# Minibinder designs against RhaR

The target is the archaeal HTH-type transcriptional activator RhaR, possibly a single domain of it.

Target sequence: MKIWRPKPEAWKQVTEALKGRYVSADEKATAVLVELTPNSSFPKHKHPHVTYGLIVRGSGRYIAENGEFQLGEGDMYYIGPNEEHWLFSGENGLMLFEVLIPWREDLQNRVLKPDVE

Starting binder sequence: SIEEIMRRVKEELLAEIPDPGEREFARQIRSSAIGLYKAGAVTVRNEEEARELLEDNYEFAKGV

Predicted starting complex, target first:
């Protein structure tokens, strides 16, 4: 069992509005915990990795290829390979957890080392 | 200046991305990273650190 703890230095500030914690234990998947500040957005993009996600706290809006969706705490979602997606946070911000499959090989030297292993 | 170095490195890295959509995404992320430097949220002391920050933030952003 491996454990990553929420230390201040574990957060990567990626944009002015978004920070994340990135973990990978093997070549199967990369997991990320993302926090977006209130009333913010993250740019429209796509990637070949499929995504399984969970809204951990707050609310947001995803614009995907098949529509626009309001998501709240406890909602789960799937984003297909190379599906364009655009994320907006609500008034209370947004925290989400995602698993990207296959793993992000391009991040293998940048992901967090476990605190316990 | 460090900001001028970061802007130059940003343009060099963007030129390596042929797809317009991906290049626009990278432009937004790297412009925000320069904003983080200007706000004092990150430290950048030379060209090597500027390149590292601009590459790292783009790579992390692609996983969102």

All structures and effects described here come from a predictive model, and no binding has been measured.

## Design 1: E to L at position 59, V to L at position 64

These replacements in the binder improve predicted binding. E59, in helix 3, sits near the like charge of target D106, and leucine removes that likely repulsion while keeping the backbone hydrogen bond to target R104. At the binder's C-terminus, V64 rests against target L18 and F42, and the longer leucine also reaches Y22 and V32. Either change could account for the gain, and both enter the parent sequence.

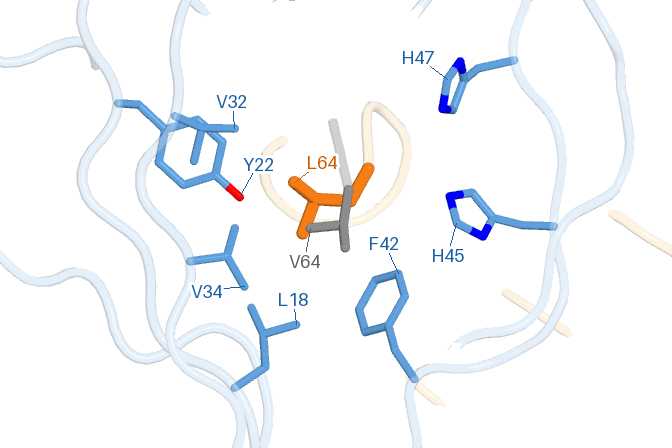
V to L at position 64 near target L18, Y22, V32 and F42, with the old side chain gray, the new one orange and target residues blue. Dashes in these pictures mark polar contacts in a single prediction; the discussion ignores those that don't recur across predictions.

## Design 2: Q to D at position 28, K to P at position 62

The pair is computed to be strongly unfavorable. In the parent, Q28 in helix 2 lies against target P43, and K62 forms a salt bridge with target D106. The variant has no reliable placement on the target. Proline removes the positive charge and may distort the end of helix 3, although the shorter, acidic D28 could also contribute. Neither is kept.

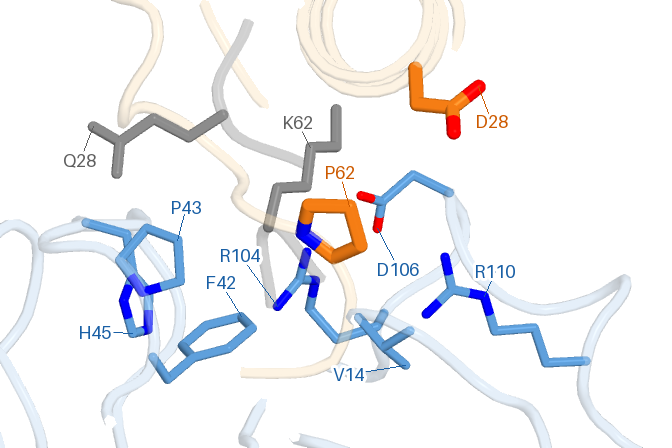
Q to D at position 28 and K to P at position 62, with target P43, R104 and D106.

## Design 3: F to Y at position 25, L to P at position 36

Predicted binding is greatly reduced, and the parent sequence stands. F25 normally touches target F42, P43 and H45, while L36 covers target Q13, T15 and E16. The model cannot dock the variant with confidence. Proline probably disrupts helix 2, and the tyrosine hydroxyl may add a cost of its own.

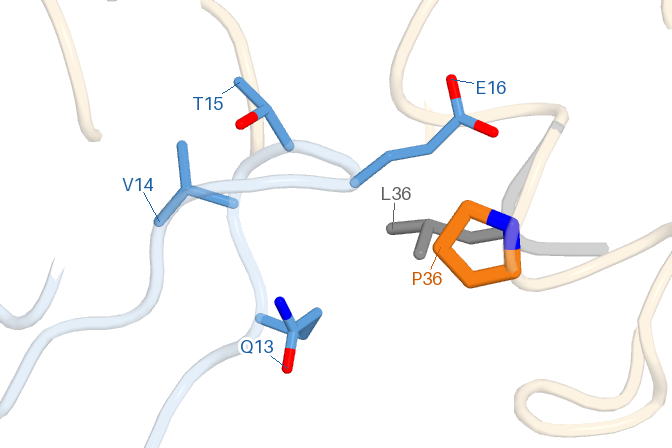
L to P at position 36, laid onto the parent's pose beside target Q13, T15 and E16.

## Design 4: R to F at position 30, L to I at position 36

This design comes out ahead in the prediction and becomes the parent sequence. Position 30 has no consistent target contact with either side chain, and I36 meets the same target Q13, T15 and E16 as leucine. Elsewhere, binder L59 gains packing against target R110, while binder S32 loses a hydrogen bond to target E16. These contacts do not clearly explain the improvement.

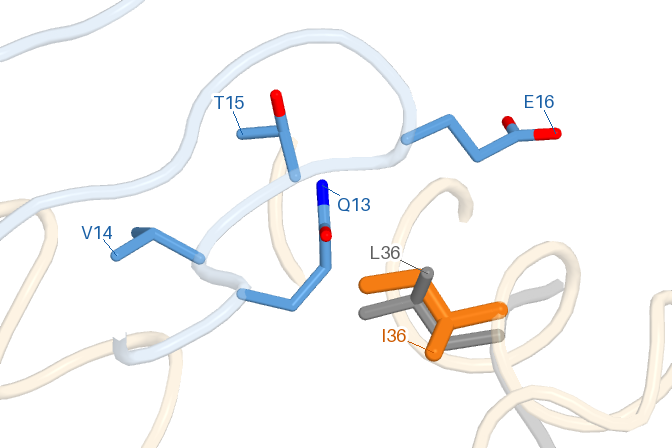
L to I at position 36, beside target Q13, T15 and E16.

## Design 5: I to K at position 36, N to Q at position 57

The variant is predicted to bind much more weakly. K36 hydrogen-bonds to the backbone of target Q13 but gives up the packing on T15 and E16. N57 in helix 3 bonds to target K12 and the backbone of Q13 and V14, whereas glutamine retains only V14 as a partner, suggesting that its extra length misaligns the amide. A new salt bridge from binder D56 to target K12 is not enough, and both replacements are dropped.

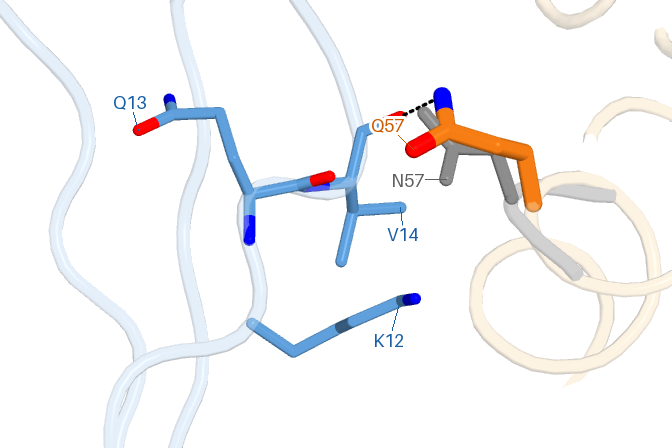
N to Q at position 57, beside target K12, Q13 and V14.

## Design 6: S to M at position 32, D to R at position 56

Together these are expected to hurt considerably, so the parent is retained. The small S32 sits against target T15 and bonds to the E16 backbone, and D56 pairs with target R110. No dependable complex emerges for the variant. Methionine may crowd the space and cannot supply serine's hydroxyl, while arginine would face a like charge.

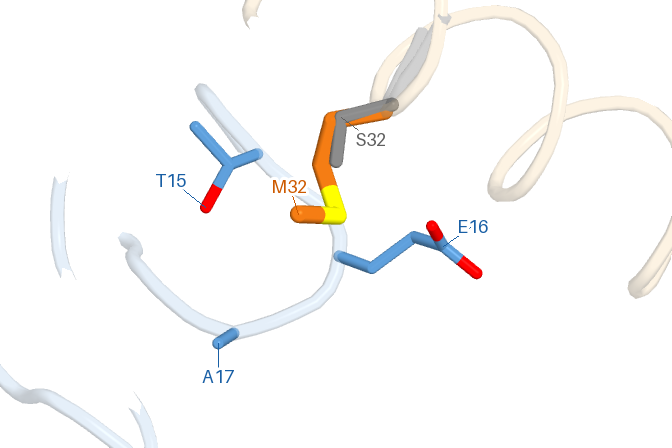
S to M at position 32, laid onto the parent's pose near target T15, E16 and A17.

## Design 7: D to S at position 56, L to G at position 64

This combination falls far behind in the prediction and is set aside. Its position on the target is uncertain. Serine cannot preserve the salt bridge to target R110, and glycine has no side chain to fill the space among target L18, Y22, V32 and F42. The cost of each loss cannot be separated.

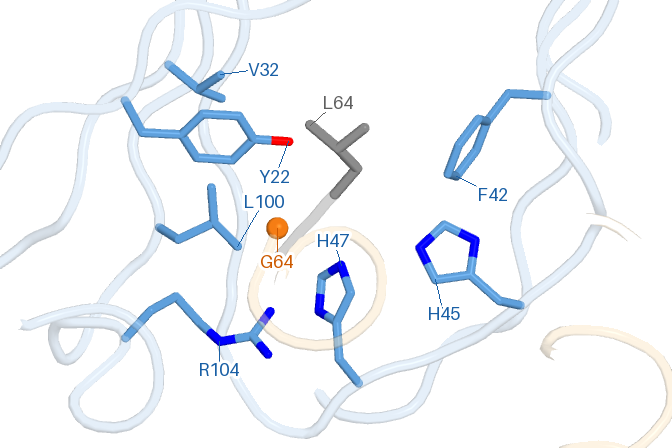
L to G at position 64, laid onto the parent's pose near target Y22, V32 and F42.

## Design 8: E to K at position 55, G to N at position 63

The new design is predicted to bind more tightly, and both replacements are carried forward. G63 only grazes the target. N63 rests against target H49, R104 and L107, hydrogen-bonds to R104 and D106, and bonds through its backbone to H49. Binder K62 gains a salt bridge to target D106, while binder L64 loses its bond to target H45. The amide seems well matched to this polar patch, though K55, which like E55 makes no lasting contact, may help indirectly.

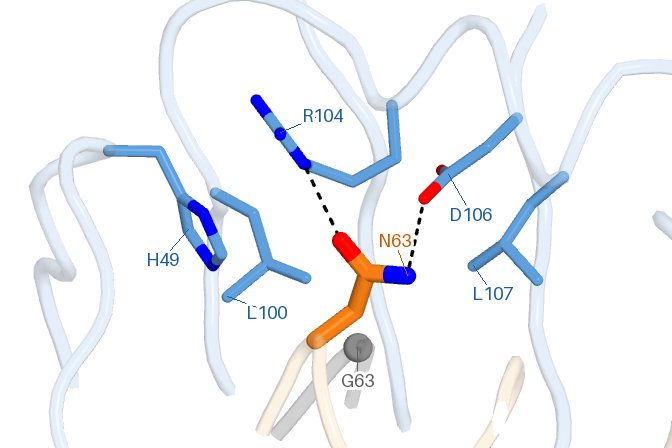
G to N at position 63, among target H49, R104, D106 and L107.

## Design 9: I to L at position 36, L to I at position 64

Predicted binding is reduced, and the parent sequence stays. L36 touches the same target residues as isoleucine. I64 recovers the backbone bond to target H45 but no longer reaches V32, and binder N63 loses its bond to target H49. Branching close to the backbone may suit the terminal pocket less well, although the change at 36 could share responsibility.

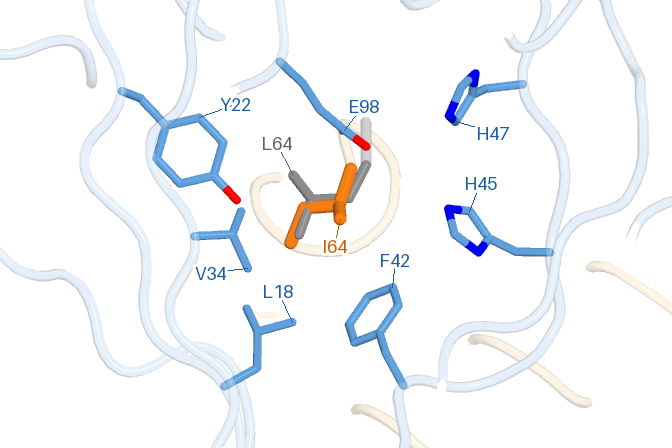
L to I at position 64, near target L18, Y22, F42 and H45.

## Design 10: I to A at position 36, F to L at position 60

These smaller side chains are computed to be very unfavorable and are not adopted. F60 spans target K12, V14, Y22, L107 and R110, a broad surface that leucine probably covers poorly. Alanine would likewise offer less to target Q13, T15 and E16. With no trustworthy pose for the variant, both explanations are tentative.

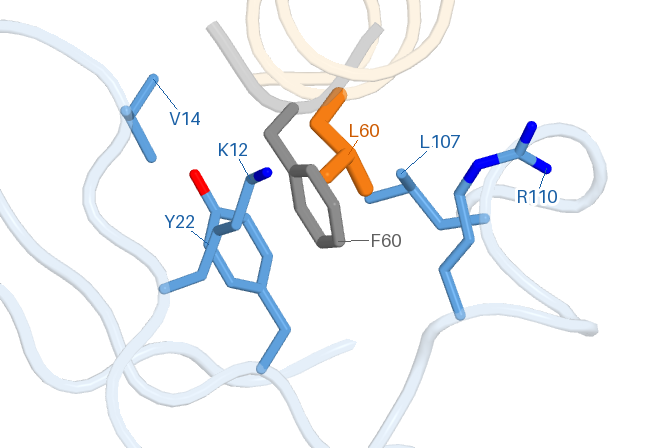
F to L at position 60, laid onto the parent's pose among target K12, V14, Y22, L107 and R110.

## Design 11: I to V at position 29, N to Q at position 63

Predicted binding drops sharply, leaving the parent in place. The model finds no convincing arrangement, although both replacements are conservative. Valine may fall short of target F42 and P43, which I29 touches, and glutamine may overshoot the hydrogen bonds that N63 makes with target R104 and D106.

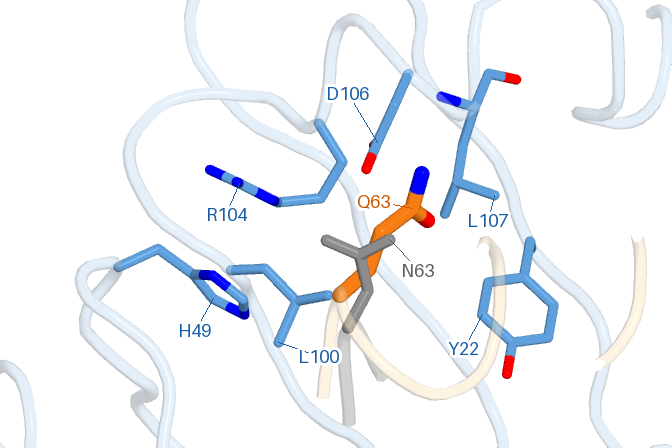
N to Q at position 63, laid onto the parent's pose near target H49, R104 and D106.

## Design 12: I to H at position 36, N to L at position 57

The design lands well behind the parent in the prediction and is discarded. Its docking is unresolved. Leucine resembles N57 in size but has no amide to bond with target K12 or the Q13 and V14 backbone. Histidine puts a polar ring where I36 provides aliphatic packing, which may also be costly.

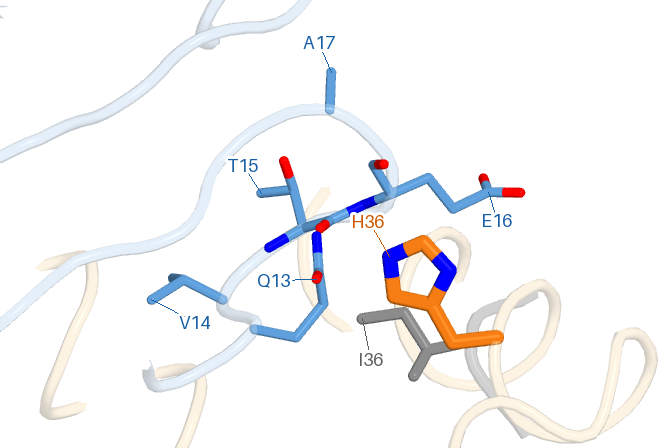
I to H at position 36, laid onto the parent's pose beside target Q13, T15 and E16.

## Design 13: N to G at position 63, L to V at position 64

Restoring these starting residues is expected to hurt, and the parent keeps N63 and L64. G63 loses the bonds to target H49, R104 and D106, and V64 no longer reaches target Y22 or V32. Binder L59 also loses packing, and K62 its salt bridge. New backbone bonds to target R104 and H45 apparently do not make up for the side-chain contacts.

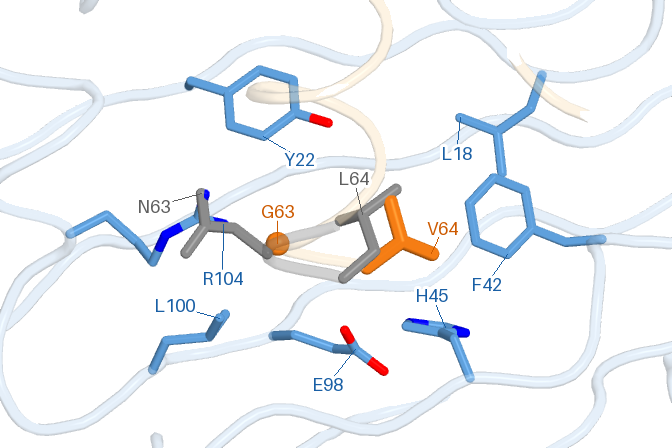
N to G at position 63 and L to V at position 64, near target L18, Y22, F42 and R104.

## Design 14: F to Y at position 25, L to E at position 64

The computed effect is highly unfavorable, and neither replacement is retained. The variant lacks a credible pose. Glutamate would bring a charge into the largely hydrophobic pocket that holds L64. Y25, replacing the ring against target F42, P43 and H45, again accompanies a potentially disruptive partner, so its own effect remains unknown.

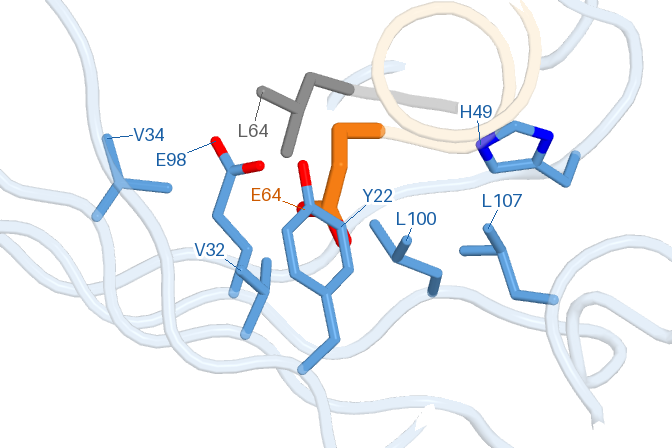
L to E at position 64, laid onto the parent's pose near target Y22, V32, V34 and E98.

## Design 15: D to R at position 56, A to W at position 61

Much weaker binding is predicted, so the parent sequence continues. D56 now pairs with both target K12 and R110, which would be expected to repel arginine. A61 sits against target F42, where tryptophan may not fit. The variant cannot be placed confidently enough to distinguish these causes.

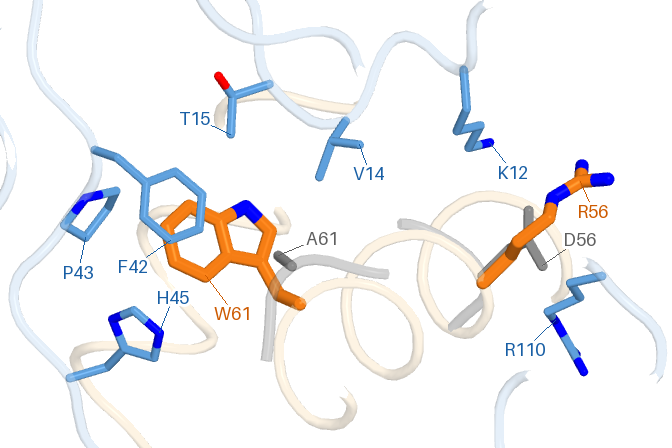
D to R at position 56 and A to W at position 61, laid onto the parent's pose near target K12, F42 and R110.

## Design 16: F to V at position 25, I to L at position 36

Predicted binding is severely reduced, and the parent is kept. No well-defined complex results. Leucine at 36 supports a defined pose in earlier designs, so suspicion falls mainly on valine, which probably cannot reproduce the contact of F25 with target F42, P43 and H45.

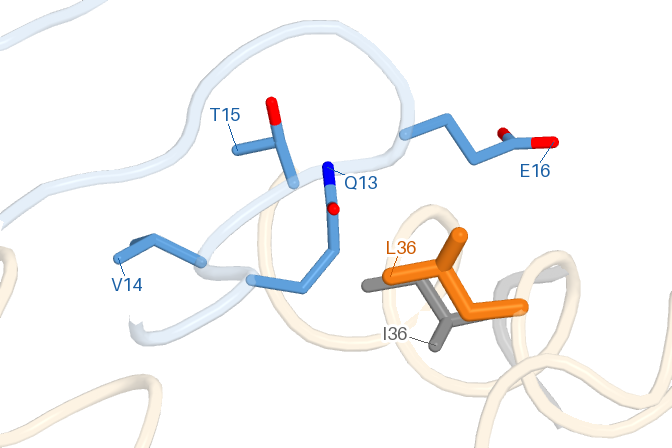
I to L at position 36, laid onto the parent's pose beside target Q13, T15 and E16.

## The resulting binder and what the target favors

Design 8 is the best overall, with a confidently modelled interface and predicted binding greatly improved over the start. It carries F30, I36, K55, L59, N63 and L64.

Final binder sequence: SIEEIMRRVKEELLAEIPDPGEREFARQIFSSAIGIYKAGAVTVRNEEEARELLKDNYLFAKNL

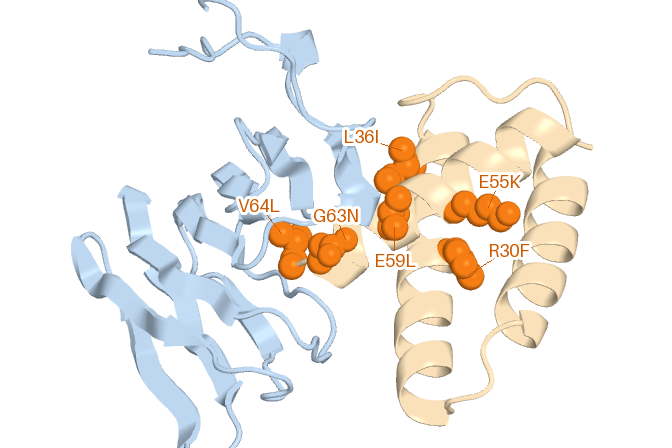
The final complex, with the target pale blue, the binder pale orange and side chains that differ from the start as orange spheres.

Because the replacements come in pairs, individual preferences are inferences. The predictions favor a binder whose helix 3 and C-terminus carry much of the interface. Position 64 suits leucine, which reaches target L18, Y22, V32 and F42 while its backbone bonds to H47 and H85. Position 60 suits a broad aromatic ring, and 59 an uncharged side chain near target D106. Asparagine fits the hydrogen-bonding sites at 57 and 63, with an acid at 56 facing target K12 and R110 and a base at 62 facing D106.

On helix 2, the predictions favor F25 and I29 against target F42 and P43, a small hydrogen-bonding residue at 32, and isoleucine or possibly leucine at 36. They argue against proline in these helices, bulk at 32 or 61, positive charge at 56, negative charge at 64, longer amides at 57 or 63, and trimming the hydrophobic side chains that meet the target.